Biochemist: The target is a RelE/StbE family addiction module toxin from Pseudomonadota: MKRLQWDDRALADLEDIATYLAADSPNAARRVVGDIRAVALLLETSPLFGRKTSKPLVRKLVLFRRPYILTYAVEGDEVRILSVIHQRRNRH

The starting binder is a nanobody, numbered sequentially: DVQLVESGGGLVQPGGSLRLSCAASESTISPNIMAWYRQGPGEQRELVAVIDSGGSPDYADSVKGRFTISRDNAKNMVYLLMSNLRPEDTAVYYCNRNPKAPWGQGTQVTVSS

Co-folded model of the target and the binder:
């Protein structure tokens, strides 16, 4: 089992997502943020679930049908969440 | 606080299908994500499929295209439809809402050639 850590950038990303969604729907914001946190927790026991990237040790997980990409690194006994980014709507 | 009971496992030939069920006994599985895991003989438990609170799924590469996870929040049920089963799918299958929550007994799936 790996230890889950969140970079400051990723925490800020999550706060931005929550604020953006809550403007229209507090319930949707809570659900989306909750799902993102819950998926990240799965990586402690399943760190290879996300897809490889061109950077060694760095993986990404496209969060279901939602337009979010969770980028993380697996190194030693740690899973470090690097960012949570929103894909642009016009491509998705 | 939540007791999860897996069922629907059995013995099946290669190429066959099974549908696993996960019943929550007390509380609604909403708004949680839910996941299926499996553990083969002598192996570590691995994440197979996940479904978010809104019903959107994702899968491990090893089962993509063959397995379908779904949920029925009104019935507190999560399902795993397994198609085109292979001997390497032989395992005890578990459902859980997160890997730190207590595990159920699981349900055995055996794909025999």
């Amino acid at each position: 089992m790996k230890r889950l850590q969140w970079d400051d950038r990723a925490l800020a990303d999550l706060e931005d997502i929550a604020t953006y969604l809550a403007a229209d729907s507090p319930n949707a914001a809570r659900r989306v943020v909750g799902d993102i946190r819950a998926v990240a927790l799965l990586l402690e026991t399943s760190p290879l679930f996300g897809r490889k990237t061109s950077k060694p040790l760095v993986r990404k997980l496209v969060l279901f049908r939602r337009p979010y990409i969770l980028t993380y690194a697996v190194e030693g006994d740690e899973v470090r969440i690097l960012s949570v980014i929103h894909q642009r709507r016009n491509r998705h | 606080d939540v007791q999860l009971v897996e069922s629907g496992g059995g013995l099946v030939q290669p190429g066959g299908s099974l549908r696993l069920s996960c019943a929550a006994s007390e509380s609604t599985i909403s708004p949680n994500i839910m996941a299926w895991y499996r553990q083969g003989p002598g192996e570590q438990r691995e994440l197979v499929a996940v479904i978010d609170s809104g019903g959107s799924p994702d899968y491990a590469d090893s089962v993509k295209g063959r397995f379908t996870i779904s949920r029925d929040n009104a019935k507190n049920m999560v399902y795993l439809l397994m198609s085109n089963l292979r001997p390497e799918d032989t395992a005890v299958y578990y459902c859980n809402r997160n890997p730190k929550a207590p595990w159920g007994q699981g349900t055995q799936v055996t794909v025999s050639s």

Structural biologist: All structures and binding outcomes here are computed, not measured.

Biochemist: In which direction do D52T and S53T push binding?

Structural biologist: Sharply upward, in the prediction, making this variant the reference. Binder Thr52 keeps touching target Phe64 and removes a negative charge beside target Asp35, probably relieving repulsion. Binder Thr53 retains serine's hydrogen bond to that aspartate, adding packing and a backbone hydrogen bond.

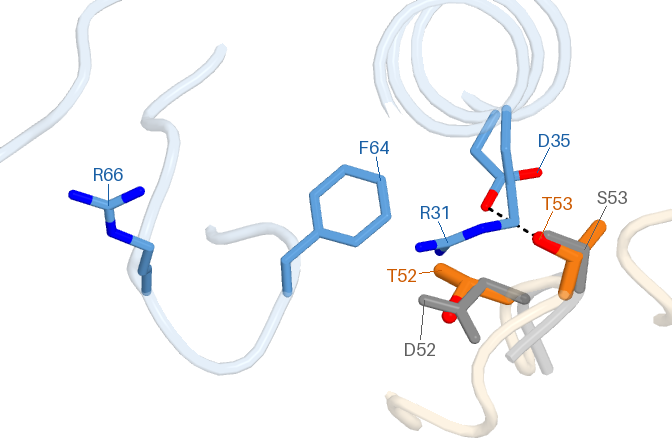
D52T and S53T, old side chains gray and new orange, with target Arg31, Asp35, Phe64 and Arg66 in blue. Only one of the repeated predictions is pictured each time, with dashes for its possible hydrogen bonds; the discussion ignores those that don't recur across predictions.

Biochemist: So if I introduce I33K and D58F, does binding go down?

Structural biologist: Yes, predicted binding drops steeply. Binder Ile33 covers target Asp35, Ala38, Val39 and Leu42, a largely nonpolar patch where lysine retains only Leu42. Binder Phe58 trades a salt bridge to target Arg51 for hydrophobic contacts, but the nanobody shifts and its Thr53 loses both hydrogen bonds.

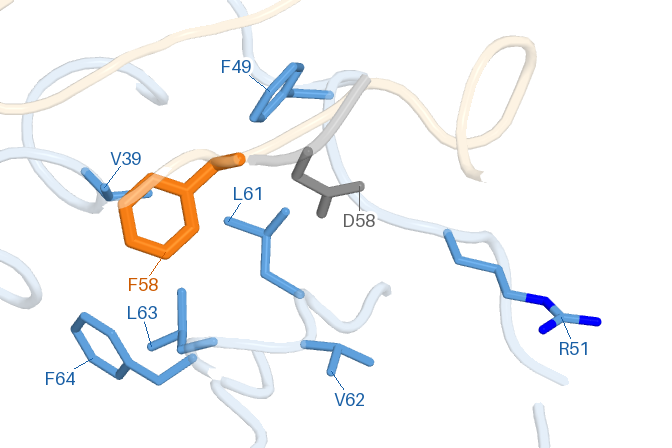
D58F with target Val39, Phe49, Arg51, Leu63 and Phe64.

Biochemist: Are T52D and T53G deleterious to binding?

Structural biologist: Yes, strongly so in the model. Binder Asp52 still meets target Phe64, but glycine, lacking a side chain, gives up threonine's contacts with target Arg31 and Asp35. Binder Ile33 also loses some packing.

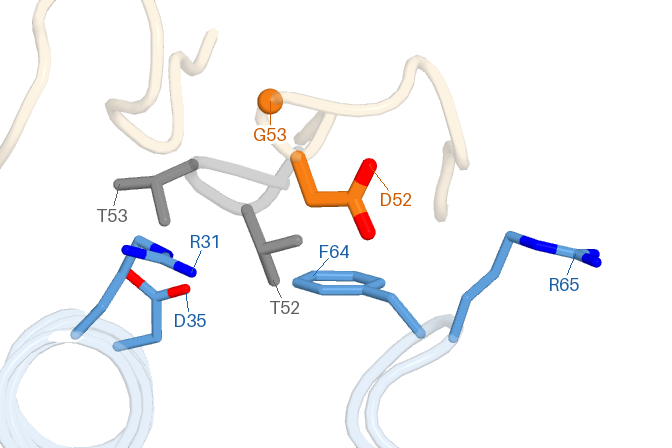
T52D and T53G with target Arg31, Asp35 and Phe64.

Biochemist: Which way do V50L and D58L push binding?

Structural biologist: Upward, as modelled, and both join the reference. Binder residue 50 switches from target Leu42 to Val39, keeping Phe49. Binder Leu58 forfeits the salt bridge but lies against target Phe49 and Leu61. Leucine plausibly suits that oily surface better than aspartate, though neither mutation is isolated here.

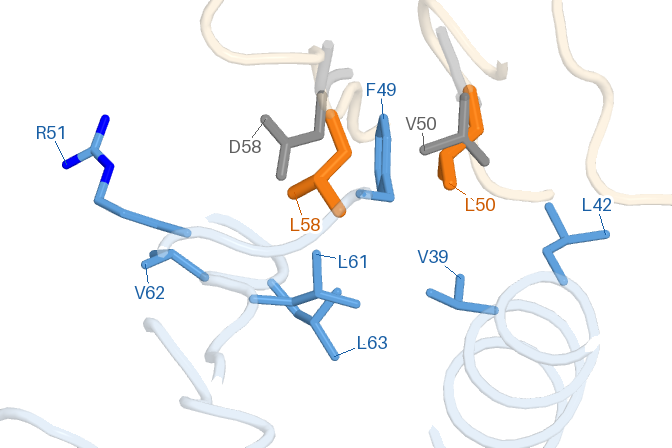
V50L and D58L with target Val39, Leu42, Phe49, Arg51 and Leu61.

Biochemist: If I introduce L58F and N98Y, does binding fall?

Structural biologist: Yes, it is predicted to fall a long way. Binder Phe58 adds target Val62 and Leu63, and binder Tyr98 hydrogen-bonds to the target backbone at Ala38, Leu41 and Leu42, where asparagine only grazes Leu42. However, the nanobody moves and its Ile33 and Leu50 lose packing, perhaps the price of the larger rings.

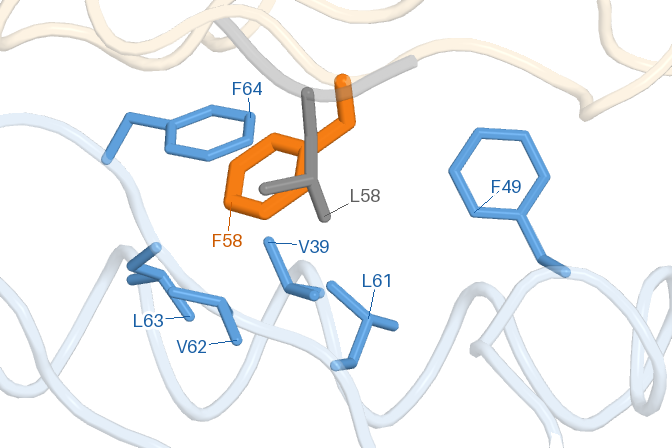
L58F with target Phe49, Leu61, Val62 and Leu63.

Biochemist: Are A35V and T52I deleterious?

Structural biologist: Yes, severely, by the prediction. Binder Val35 reaches target Leu42 more fully than alanine. Binder Ile52 keeps target Phe64 but leaves Asp35, and the neighbouring Thr53 loses a hydrogen bond. Threonine's hydroxyl may suit this polar edge, although binder Ile33 and Leu50 lose contacts too.

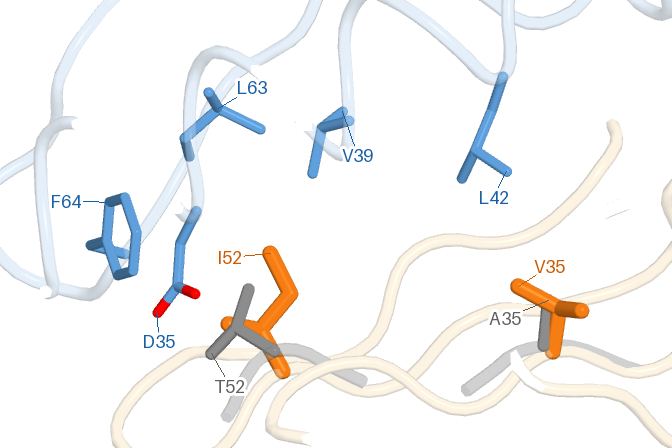
A35V and T52I with target Asp35, Leu42 and Phe64.

Biochemist: In which direction do I33Y and T53S move binding?

Structural biologist: Far downward, in the model. Binder Tyr33 keeps target Ala38 and Leu42 but misses Val39. Binder Ser53 merely brushes target Arg31, and threonine's bonds to target Asp35 vanish. Serine bonds there in the starting design, so the bulky tyrosine may be disturbing the fit.

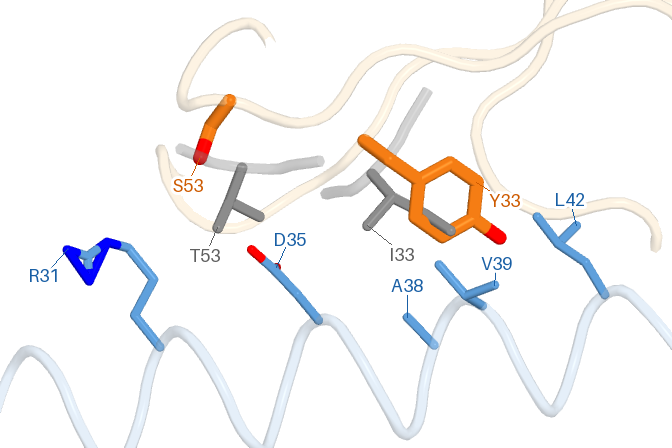
I33Y and T53S with target Arg31, Asp35, Ala38, Val39 and Leu42.

Biochemist: So with T52K and T53N, does binding go down?

Structural biologist: Yes, the computed drop is large. Binder Lys52 forms a salt bridge with target Asp35, but binder Asn53 has no stable contact to replace threonine's hydrogen bonds, and binder Ile33 loses its hydrophobic patch. One charge pair apparently cannot repay those losses.

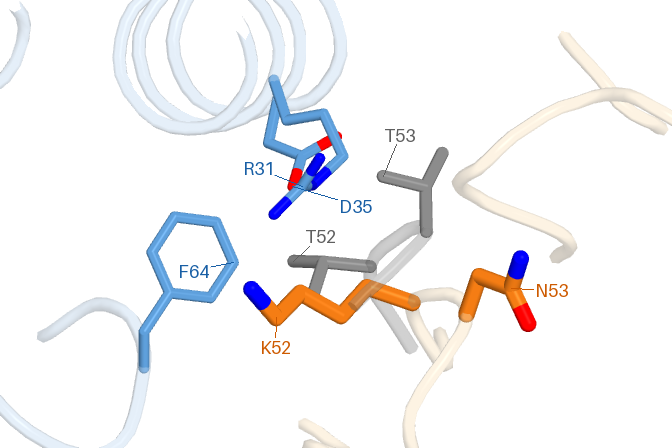
T52K and T53N with target Arg31, Asp35 and Phe64.

Biochemist: Do T52Y and T53Y harm binding?

Structural biologist: Yes, the predicted harm is substantial. Binder Tyr52 adds target Val39 to Asp35 and Phe64, while binder Leu50 loses that valine. Binder Tyr53 makes no lasting contact, suggesting that its hydroxyl sits too far out to reproduce threonine's bonding.

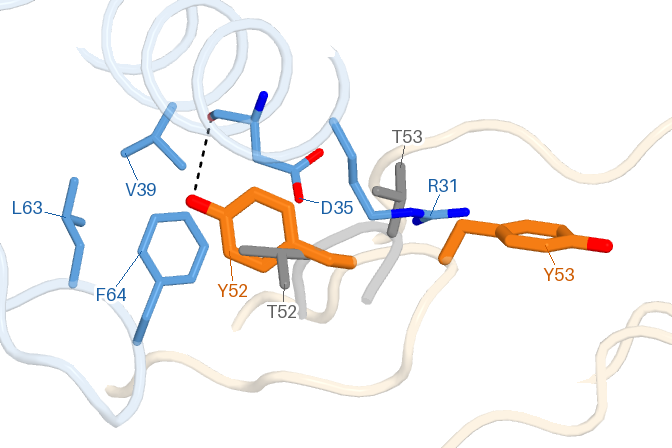
T52Y and T53Y with target Arg31, Asp35, Val39 and Phe64.

Biochemist: Where do T52D and T53S push binding?

Structural biologist: Downward, according to the prediction. Binder Ser53 preserves both hydrogen bonds to target Asp35. That points toward binder Asp52 as the likelier cause, since it loses target Phe64 and brings two negative charges together again.

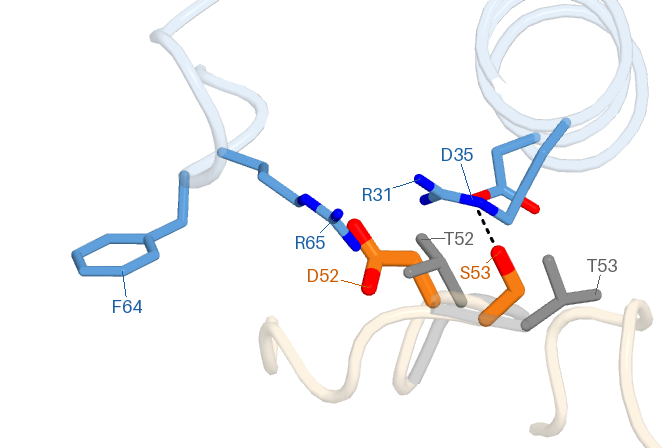
T52D and T53S with target Arg31, Asp35 and Phe64.

Biochemist: If I introduce T53N and P99H, does binding weaken?

Structural biologist: Yes, it is expected to weaken. Binder His99 rests on target Thr45 just as proline does. Binder Asn53 only skims target Asp35, without threonine's hydrogen bonds, so polarity alone seems insufficient. Packing by binder Leu47, Leu50 and Leu58 also changes.

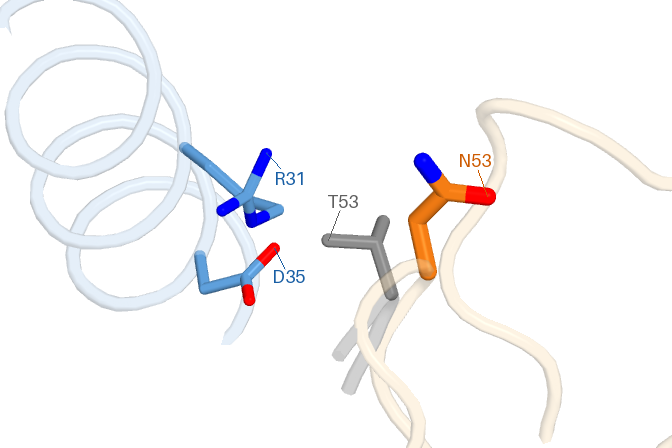
T53N with target Arg31 and Asp35.

Biochemist: Is T52D with L58D deleterious?

Structural biologist: Yes, highly deleterious in the model. Binder Asp52 again faces the like charge of target Asp35, and binder Asp58 keeps target Phe49 but loses Leu61. The binder's own Asp61 loses a salt bridge to target Arg51. Repulsion and a charge against a nonpolar surface probably both contribute.

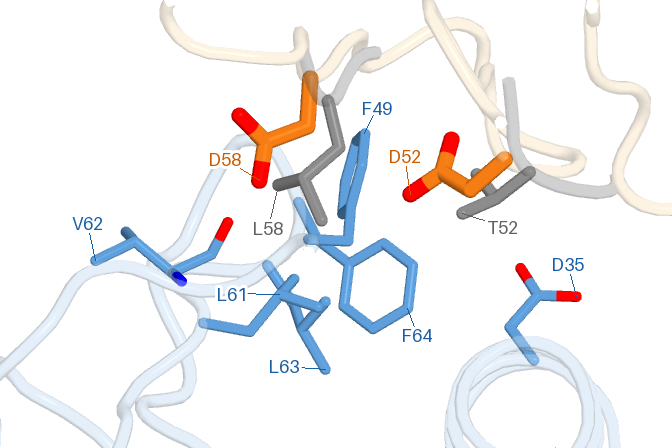
T52D and L58D with target Asp35, Phe49, Leu61 and Phe64.

Biochemist: In which direction do I33N and L50V push binding?

Structural biologist: Steeply downward, as computed. Binder Asn33 hardly reaches target Ala38, whereas isoleucine covers Ala38, Val39 and Leu42. Binder Val50 exchanges target Val39 for Leu42, and binder Thr53 loses a hydrogen bond. I suspect the polar asparagine, since valine still packs.

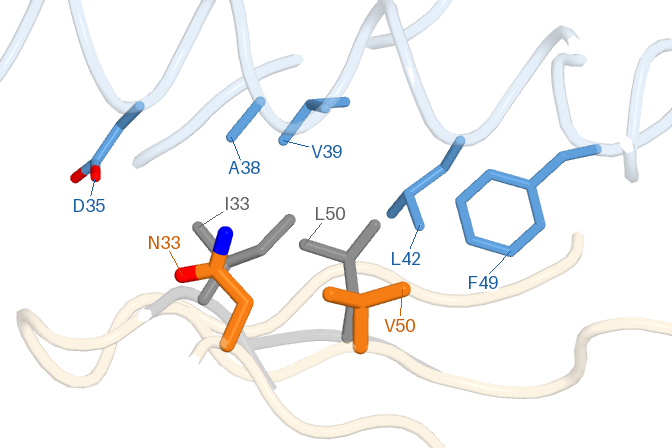
I33N and L50V with target Ala38, Val39, Leu42 and Phe49.

Biochemist: So if I introduce S30R and L50V, does binding go down?

Structural biologist: No, predicted binding goes up, and this becomes the reference. Binder Val50 again takes target Leu42, while binder Leu58 leaves target Leu61 and picks up Val39. Neither serine nor arginine at binder position 30 makes a persistent contact, so the contacts don't clearly explain the gain. It does support blaming Asn33 in the previous variant.

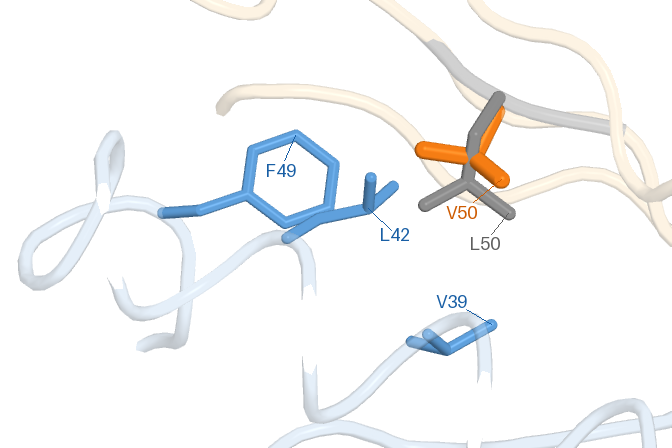
L50V with target Val39, Leu42 and Phe49.

Biochemist: Are I33F and L58F deleterious?

Structural biologist: Yes, the predicted loss is large. Binder Phe58 adds target Phe64, but binder Phe33 retains only target Leu42 from isoleucine's patch. Binder Thr52 loses target Phe64, and binder Thr53 loses both hydrogen bonds. The rings may crowd out the threonines.

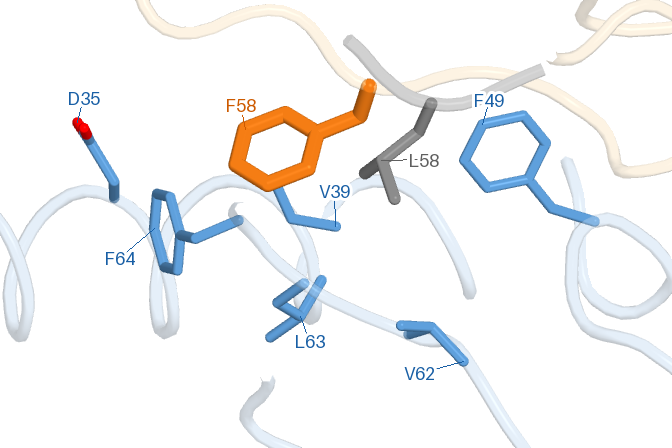
L58F with target Val39, Phe49, Leu63 and Phe64.

Biochemist: Which way do L58D and K100D push binding?

Structural biologist: Far downward, in the prediction. Binder Asp58 keeps target Phe49 but loses Val39 and Leu63. Binder Asp100 replaces lysine's salt bridge to target Glu44 with a like charge, which presumably repels.

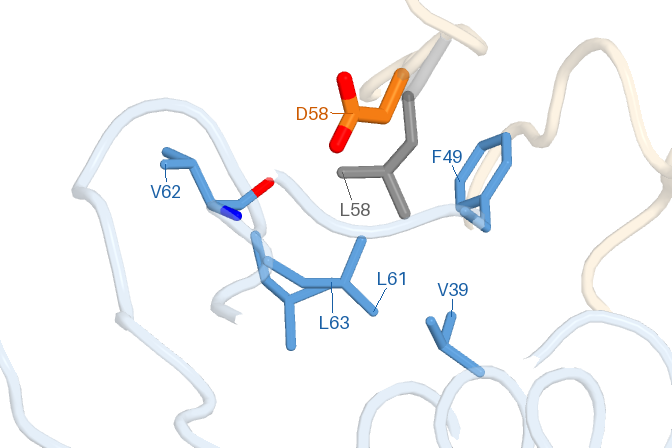
L58D with target Val39, Phe49 and Leu63.

Biochemist: Which design comes out best overall?

Structural biologist: The one carrying S30R, D52T, S53T and D58L, with Val50 restored, which is predicted to bind far better than the start: DVQLVESGGGLVQPGGSLRLSCAASESTIRPNIMAWYRQGPGEQRELVAVITTGGSPLYADSVKGRFTISRDNAKNMVYLLMSNLRPEDTAVYYCNRNPKAPWGQGTQVTVSS

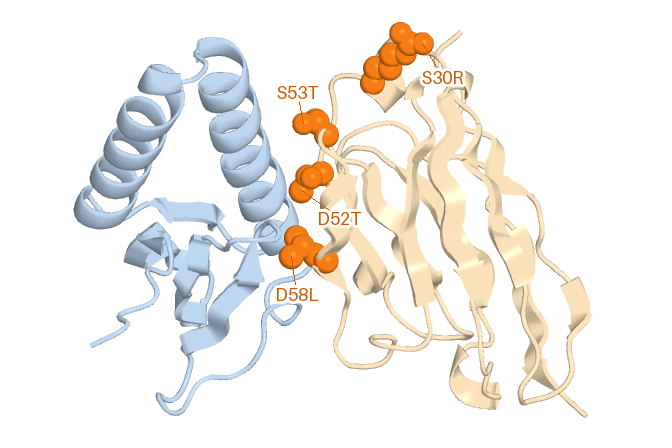
The final complex, target pale blue and binder pale orange, with side chains that differ from the start as orange spheres.

Biochemist: What does this target want from a binder?

Structural biologist: The predictions favor aliphatic side chains against target Ala38, Val39, Leu42, Phe49 and Leu63. The binder supplies Ile33, Leu47, Leu58, and valine or leucine at 50. They also favor small, neutral, polar residues beside target Asp35, with binder Thr52 touching target Phe64 and binder Thr53 providing hydrogen bonds. Binder Lys100 complements target Glu44.

They disfavor aspartate at binder positions 52, 58 and 100, lysine or asparagine at 33, isoleucine or lysine at 52, glycine or asparagine at 53, and aromatic rings at 33, 52, 53, 58 and 98. Because the mutations come in pairs, these individual preferences are inferences. Throughout, new contacts tend not to improve predicted binding when they cost the binder its Ile33 packing or Thr53 hydrogen bonds.